# Mutating a minibinder against a LuxR family regulatory protein

The target is a LuxR family regulatory protein from Pseudonocardia oroxyli.

Target sequence: MPSFGLAAADAADRGYLHRGLGSSGYPAHVLLGARSPVLAAAHDCIGDGKVCSSFLWSVGAFHAPAGHVRVTVLVAPEEAPSGLAALALLSPVTELHGLTPRELEVLGLLVEGCSNREIARTLVVAPRTVAAHLEHVLEKLRVPTRTLAAVRAERDGLYVPSPSRRNA

Starting binder sequence: ERKKKDKDVEVEYKTIKDKDSEKYHLKFEIKNRDGSKKKIYVKVIEKDGKLLAEVIGEPDAAVIIIKK

Predicted starting complex, target first:
């Protein structure tokens, strides 16, 4: 009998978690809650008009070697199986370029087009703290500008999306 | 086989009907920045109005179906 995951009841019309093969496992129960933040982030990717999007999700070092898993959202074409809108693939993270968890959150807000002022408000820090994080991000990603940092982060999925961004 | 293209992603899928179910084999080819391609294979089974999915050949990966 094949192994498969099941999405939580409140997300049942939006997704099922299928536990793939292997023993390393992702914490499916953490990701399947009634208002799962990771599924909400994945659904936001569907609305962007892109066929493929990628981002990171924090699960803690206890659950994954780098404390994060990679989420890749693959939007199905309209001709795909009935009822399928997309697939969210959870996979190991291989490279973080020395980015800290906070820097990944800053990148997530940069990808969404937030100003330093908006980032500071969202993360509840001083604007100068955001500027310092951005300087470190530019250095670690070896890009000269915040615009190029956002482009690289979105292309490589090197960011953690922030659900609180919607209330800013 | 059916294909959909994006700037950075090609999707191929085909339908294989079984006696009791409809099976879909999805192949995603994702272009990396260095020109290489990553291939992801997902089997989707539709049975009794339910969708089930499994990532093929990726023992450390998992898949979540997002329904319409």
């Amino acid at each position: 009998m094949p192994s498969f995951g099941l999405a939580a009841a409140d997300a049942a019309d939006r997704g099922y978690l299928h536990r793939g093969l292997g023993s390393s496992g992702y914490p499916a129960h953490v990701l399947l809650g009634a208002r799962s933040p990771v599924l909400a982030a994945a659904h936001d990717c569907i609305g962007d008009g892109k066929v493929c999007s990628s981002f990171l999700w924090s699960v803690g070092a206890f659950h994954a070697p780098a404390g994060h898993v990679r989420v890749t959202v693959l939007v199905a074409p309209e001709e795909a199986p009935s009822g399928l809108a997309a697939l969210a693939l959870l996979s190991p993270v291989t490279e973080l370029h020395g980015l800290t968890p906070r820097e990944l959150e800053v990148l997530g807000l940069l990808v969404e087009g937030c100003s330093n002022r908006e980032i500071a408000r969202t993360l509840v820090v001083a604007p100068r703290t955001v500027a310092a994080h951005l300087e470190h991000v530019l250095e670690k990603l070896r890009v000269p500008t915040r615009t190029l940092a956002a482009v690289r982060a979105e292309r490589d999925g090197l960011y953690v999306p922030s659900p609180s961004r919607r209330n800013a | 086989e059916r294909k959909k293209k994006d700037k950075d992603v090609e999707v191929e899928y085909k339908t294989i009907k079984d006696k009791d179910s409809e099976k879909y084999h999805l192949k995603f080819e994702i272009k990396n920045r260095d020109g290489s391609k990553k291939k992801i294979y997902v089997k989707v089974i539709e049975k009794d109005g339910k969708l089930l999915a499994e990532v093929i050949g990726e023992p450390d990966a998992a898949v979540i179906i997002i329904k319409k």

All structures and effects on binding described here were computed rather than measured.

1. The binder mutations Y24->Q, E54->Y and I66->K decreased predicted affinity. On the binder's last strand, I66 had rested against target residues H43, I46 and A86 and formed backbone hydrogen bonds with A85 and A86. Lysine only grazed the target, the binder shifted, and backbone pairing with the target's A88 and L90 was lost too. A charge probably suits this largely nonpolar site poorly, although the other two mutations also gave up contacts. The starting design remained the parent sequence.

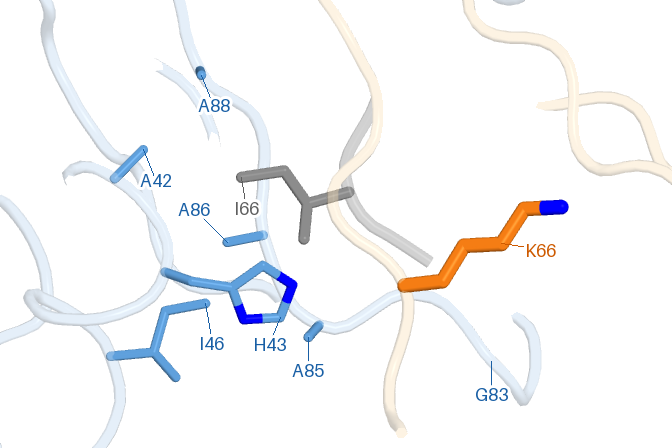
I66->K near target H43, I46 and A86, with the old side chain gray, the new one orange and target residues blue. The close-ups each come from a single predicted structure, whose polar contacts are dashed; the description keeps to bonds found in a majority of the models.

2. With I30->V, E54->F and V63->L, the candidate ranked about level with the parent sequence and was set aside. V30 still met the target's C52, F54 reached its F4 and L6, and L63 touched its L89 as well as L87. However, the binder shifted and lost other packing, including that of I66 against target I46, so gains and losses may have cancelled.

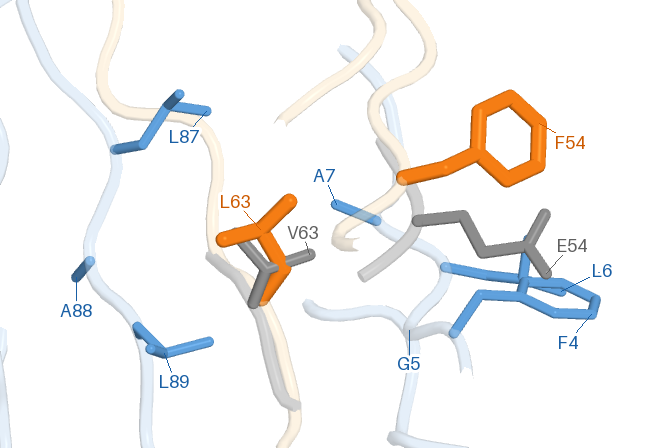
V63->L and E54->F with target F4, L6, L87 and L89.

3. The candidate carrying V42->A, L52->A and I66->Q was expected to be a weaker binder. A42 scarcely reached the target's L87, and Q66 lost the packing and backbone bonds of isoleucine. As in candidate 1, the binder moved and its last strand lost its original pairing, suggesting that long polar side chains fit badly at position 66.

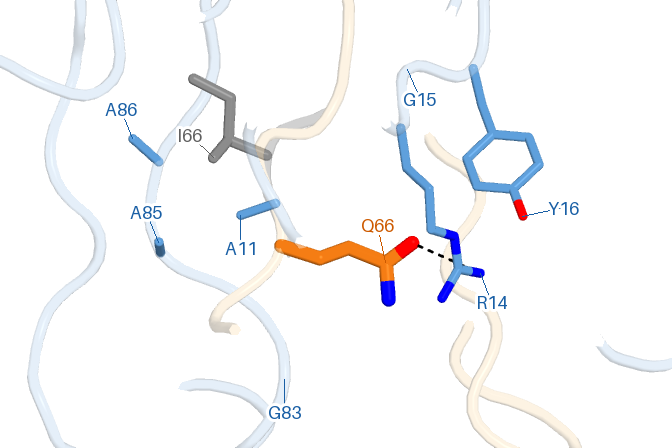
I66->Q with target R14, G83, A85 and A86.

4. Predicted affinity increased with E1->S, A62->S and I66->V. S62 kept the backbone bond to the target's L90 and added a hydrogen bond to the backbone of its Y26, which alanine's side chain cannot make. V66, nonpolar and branched like isoleucine, preserved the packing against target H43 and A86 and the strand pairing. S1 had no lasting contact. The new hydroxyl is a plausible cause, though it was not tested alone. All three mutations entered the parent sequence.

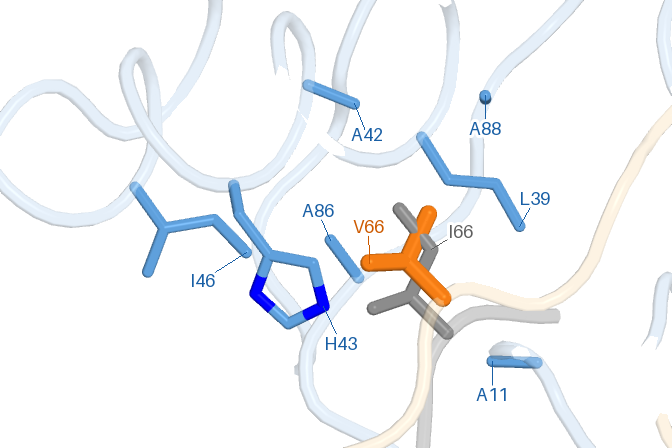
I66->V with target A42, H43, I46 and A86.

5. On its own, I30->E ranked worse than the new parent sequence. Isoleucine on the binder's third strand had lain against the target's C52, whereas glutamate found no stable partner, and binder F28 lost touch with target L87. Since valine had kept the C52 contact, this position appears to prefer a nonpolar side chain.

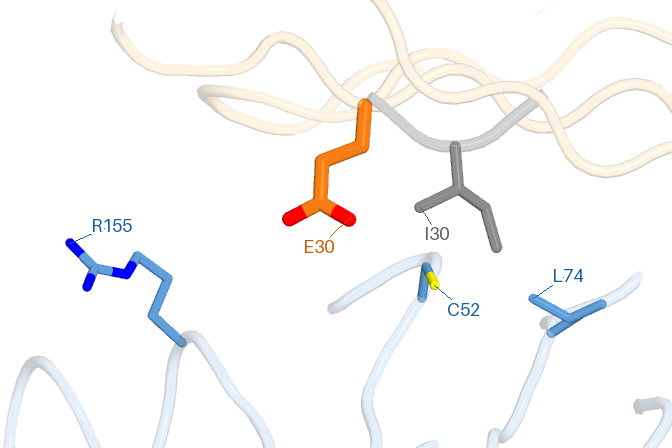
I30->E with target C52, L74 and R155.

6. K3->L, F28->W and K67->S left predicted affinity essentially unchanged and were not kept. W28 retained phenylalanine's contacts with target L74 and L87 and added packing and a hydrogen bond at V75. L3 made no lasting contact, and S67 preserved a backbone bond to target H43. The contacts do not explain why the extra bond brought no gain.

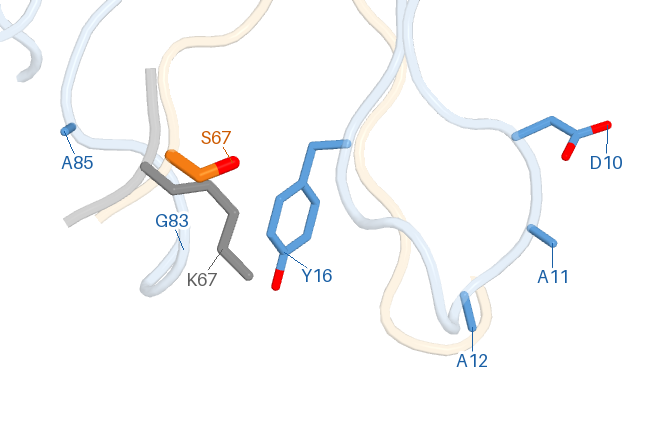
K67->S with target D10, A11, Y16 and A85.

7. Together, K50->D, L51->H and I64->Y were expected to reduce affinity. L51, on the fifth strand, had covered the target's P81 and L84, but the more polar histidine only brushed P81. Y64 held on to target L32 and L90 but lost A28, and the binder shifted. Position 50 had no steady contact either way, so poorer nonpolar packing at 51 or 64 is the likelier cause.

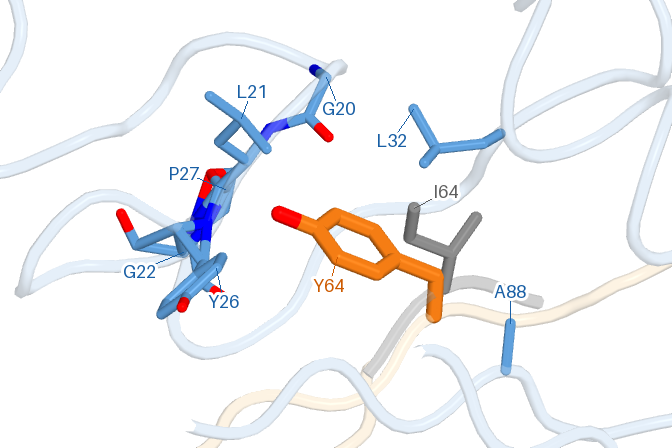
I64->Y with target Y26, P27, L32 and A88.

8. The combination of R2->T, K5->E and I65->M ranked far worse. Positions 2 and 5 had little or no contact to lose. I65 had leaned on the target's L84; methionine kept that contact, added L87 and Y16, and formed a backbone bond with Y16. These added contacts do not account for the large decline, a reminder that touching more of the target need not improve a design.

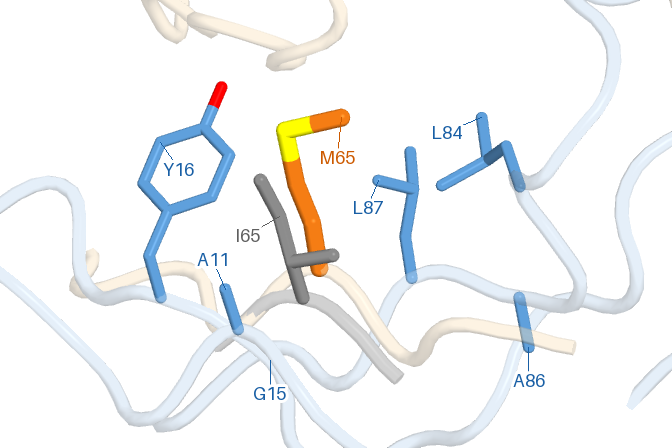
I65->M with target Y16, L84 and L87.

9. K67->S alone made no appreciable difference to predicted affinity and was not adopted. The hydrogen bond to the target's H43 came from the binder's backbone, so it survived the exchange. This also suggests that the other two mutations of candidate 6 had little net effect.

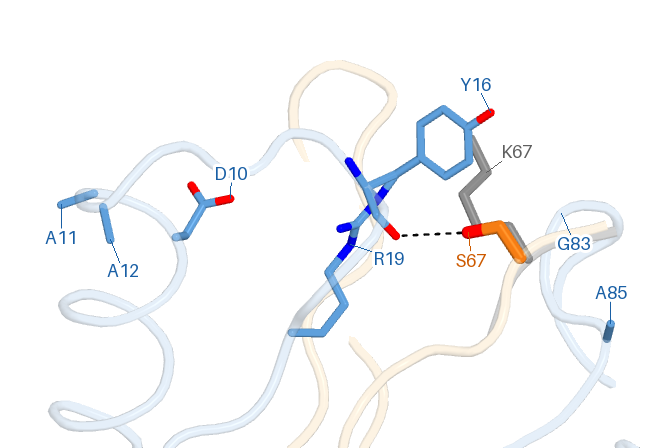
K67->S with target D10, Y16, R19 and A85.

10. A candidate with L52->I, D60->F and I64->A ranked much like the parent sequence, which was retained. I52 lost only glancing contacts. In the loop before the last strand, F60 touched the target's G22 as well as P92. A64 gave up target A28 and L90 but kept L32 and the backbone bond to A88, despite a shift of the binder. Either bulk at 64 is dispensable or the phenylalanine compensated.

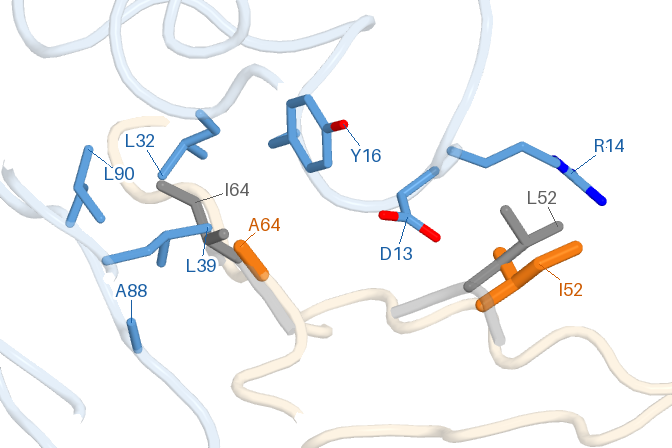
I64->A and L52->I with target Y16, L32, A88 and L90.

11. Predicted affinity decreased sharply with D6->N, D60->F and I65->S. N6 remained a marginal contact, and F60 still lay against the target's P92. S65 exchanged nonpolar packing on target L84 for hydrogen bonds to the backbone of Y16. F60 had been tolerated in candidate 10, whereas both candidates replacing I65 fell steeply. That points to a need for isoleucine here, although neither isolated the mutation.

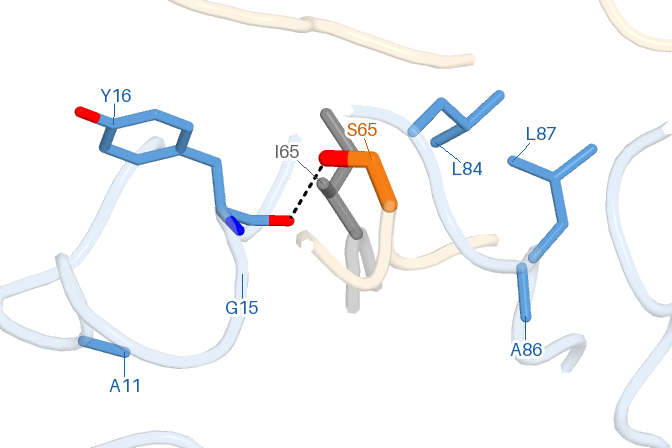
I65->S with target Y16, L84 and L87.

12. Y24->V, V44->Y and E54->H gave what was expected to be a much weaker binder. The smaller V24 kept target P81 but lost A80, and H54 only skimmed the target's N-terminus. On the fourth strand, Y44 contacted target P81 and L84 instead of L87, while binder L51 lost those same two partners. The bulky ring may have displaced a well-placed neighbor.

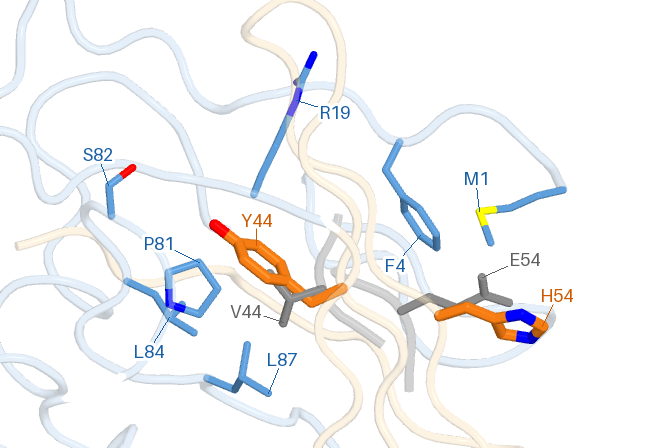
V44->Y and E54->H with target M1, F4, P81, L84 and L87.

13. With V9->I, P59->A and K68->D, the candidate ranked worse. I9 still met target C52, and A59 traded a backbone bond to target S24 for one to G25. The terminal K68 had stretched along the target from S82 to A85, but the short aspartate held only G83. The salt bridge from binder R33 to target D156 also disappeared, and either loss could have contributed.

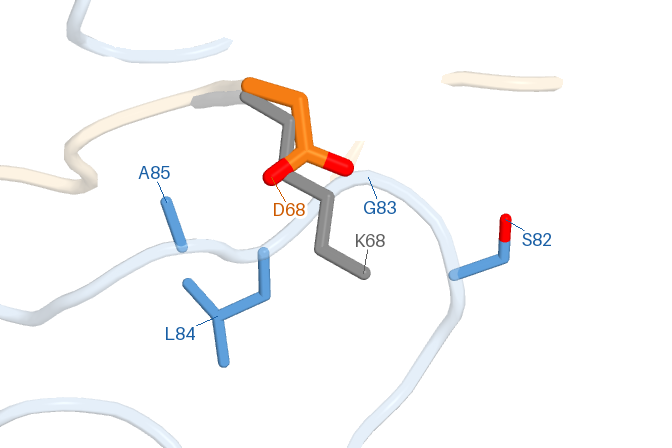
K68->D with target S82, G83, L84 and A85.

14. S1->L, L51->E and K68->S decreased predicted affinity. Position 1 stayed out of contact. E51 left the target's P81 and L84 for Y16 as the binder shifted, and S68 retained only the backbone bond to target G83. As in candidates 7 and 13, weaker packing on this stretch of the target is a likely explanation.

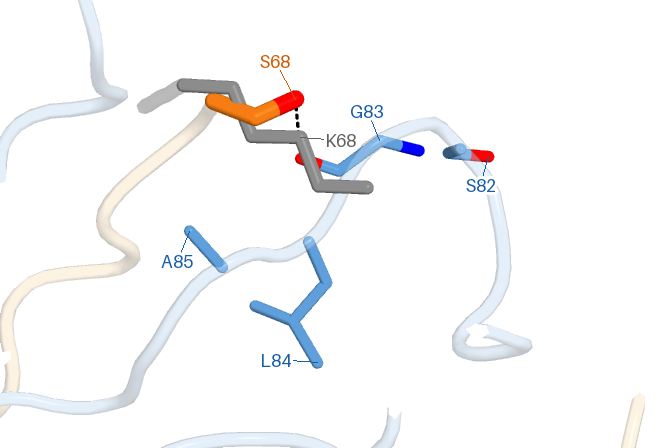
K68->S with the target segment from S82 to A85.

15. The single mutation F28->Y was expected to enhance affinity. On the third strand, the ring stayed against the target's L74, exchanged L87 for P77, and gained a hydrogen bond to the backbone of V75. Tryptophan had also bonded to V75 without benefit, so the advantage probably lies in how tyrosine's smaller ring and hydroxyl fit the site together. Y28 joined the parent sequence.

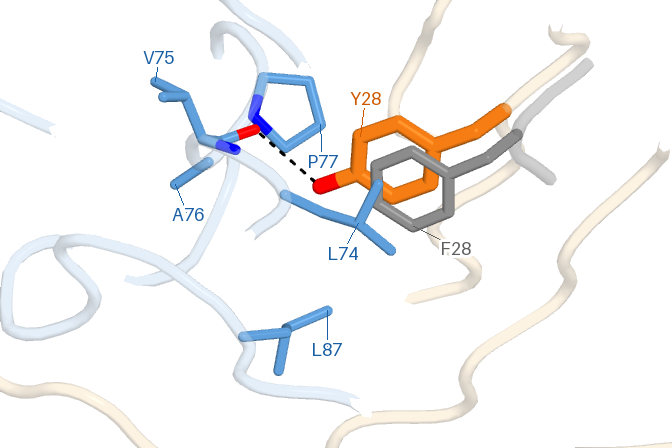
F28->Y with target L74, V75, P77 and L87.

16. K4->H, E58->V and D60->W ranked worse than this updated parent sequence. H4 hardly reached the target and V58 had no stable partner, while W60 added target S91 to the existing P92 contact. Binder A61 lost target L89, and the contact with target A80 passed from binder Y24 to Y13. Tryptophan may have disturbed its loop, but the contacts give no clear cause.

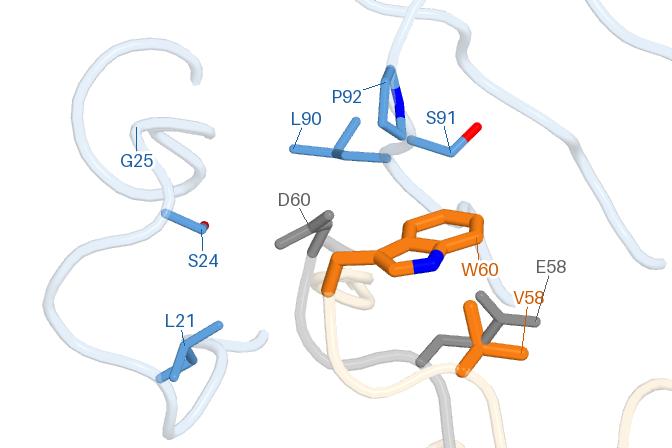
D60->W and E58->V with target S24, G25, S91 and P92.

17. V9->A, D60->E and K67->P increased predicted affinity. A9 settled against the target's V51, where valine had made no steady contact in the parent sequence. E60 stayed on target P92, and P67 kept the backbone bond to H43. Elsewhere, binder K4 reached target V75 and binder Y28 gained a hydrogen bond to the backbone of L74. Alanine may have allowed a closer approach and proline may have stiffened the chain's end, but their effects cannot be separated. All three were carried forward.

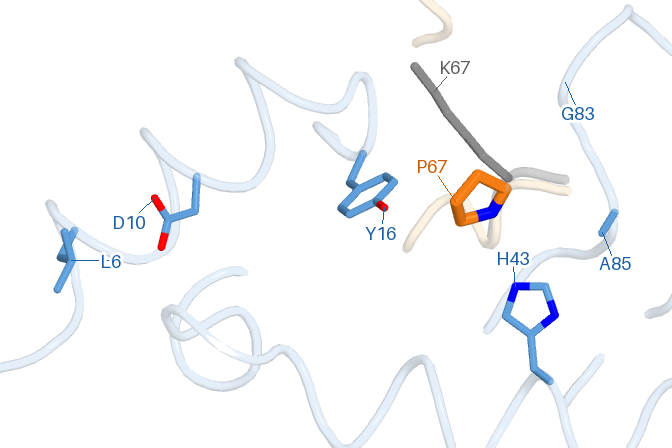
K67->P with target Y16, H43, G83 and A85.

18. A large decrease in predicted affinity followed D6->T, P59->Y and A61->N. On the first strand, T6 still touched the target's V51 but lacked aspartate's hydrogen bond to its backbone. Y59 found no partner, N61 lost target S91, and neighboring E60 came away from target P92. Binder K4 also lost target V75 and P77. Loosening two separate parts of the interface may explain the size of the drop.

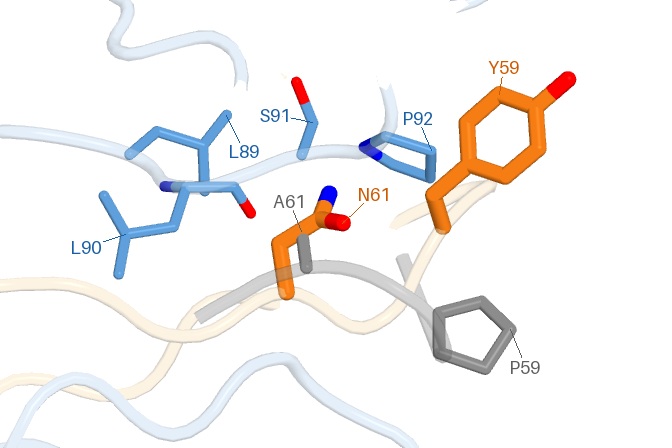
A61->N and P59->Y with target L89, L90, S91 and P92.

19. The candidate with K43->E, I45->T and K68->N ranked about the same, so the parent sequence stood. Positions 43 and 45 made no lasting contact before or after. N68 lost target L84 but kept the backbone bond to G83 and, unlike aspartate or serine, still lay against A85, which may be why it was tolerated. Contacts lost by binder K4 and A9 were perhaps offset by new ones from Y13 and T15.

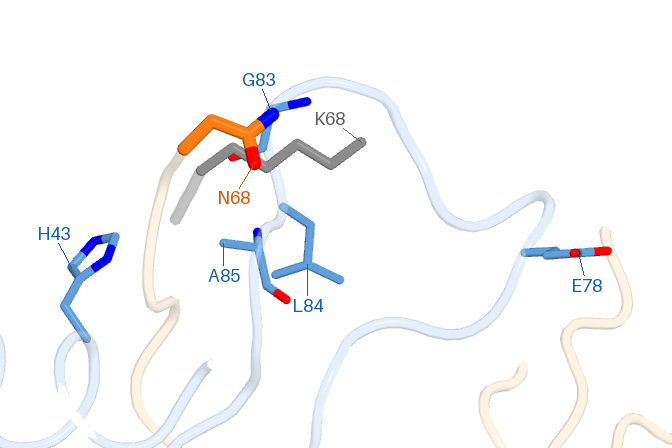
K68->N with target G83, L84 and A85.

The best design overall was candidate 17, which combined E1->S, V9->A, F28->Y, D60->E, A62->S, I66->V and K67->P. It ranked far better than the starting design, and its interface was predicted with confidence.

Final binder sequence: SRKKKDKDAEVEYKTIKDKDSEKYHLKYEIKNRDGSKKKIYVKVIEKDGKLLAEVIGEPEASVIIVPK

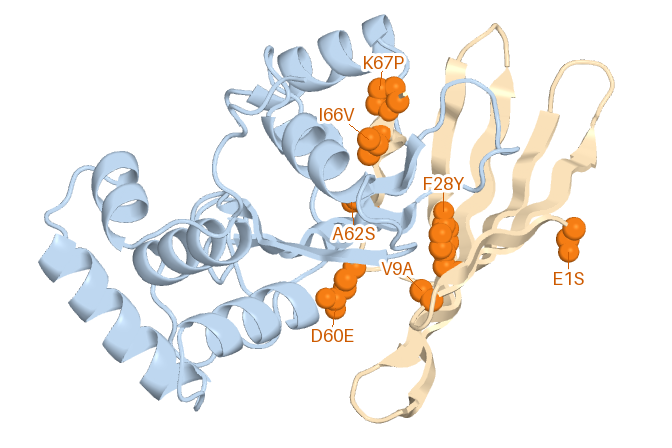
The whole final complex, with the target pale blue, the binder pale orange and side chains that differ from the start as orange spheres.

The predictions favor a binder whose last strand pairs with the target's backbone, joining binder positions 62, 64, 66 and 68 to target L90, A88, A86, A85 and G83. Along that strand they favor serine at 62 to reach target Y26, isoleucine at 65 against target L84, and valine or isoleucine at 66 beside target H43. Position 64 accepted isoleucine or alanine, position 67 accepted lysine, serine or proline, and position 68 did best with lysine or asparagine, which reached target A85.

Across the rest of the sheet, the best-supported choice is tyrosine at 28, which combines packing with hydrogen bonds to the target's backbone at L74 and V75. Aliphatic side chains are favored at binder positions 30, 42 and 51, facing target C52, L87 and L84. The best design also placed D6 and A9 against target V51, Y13 and Y24 along the target loop from P77 to P81, and R33 in a salt bridge with target D156.

The predictions argue against glutamate at binder position 30. Less directly, because these mutations came in groups, they also disfavor long polar residues at 66, polar residues at 51, aspartate or serine at 68, replacement of I65, and large aromatic rings at 44, 59 or 64. Extra contacts often brought no predicted gain, and the candidates that advanced made modest changes while keeping the strand pairing intact.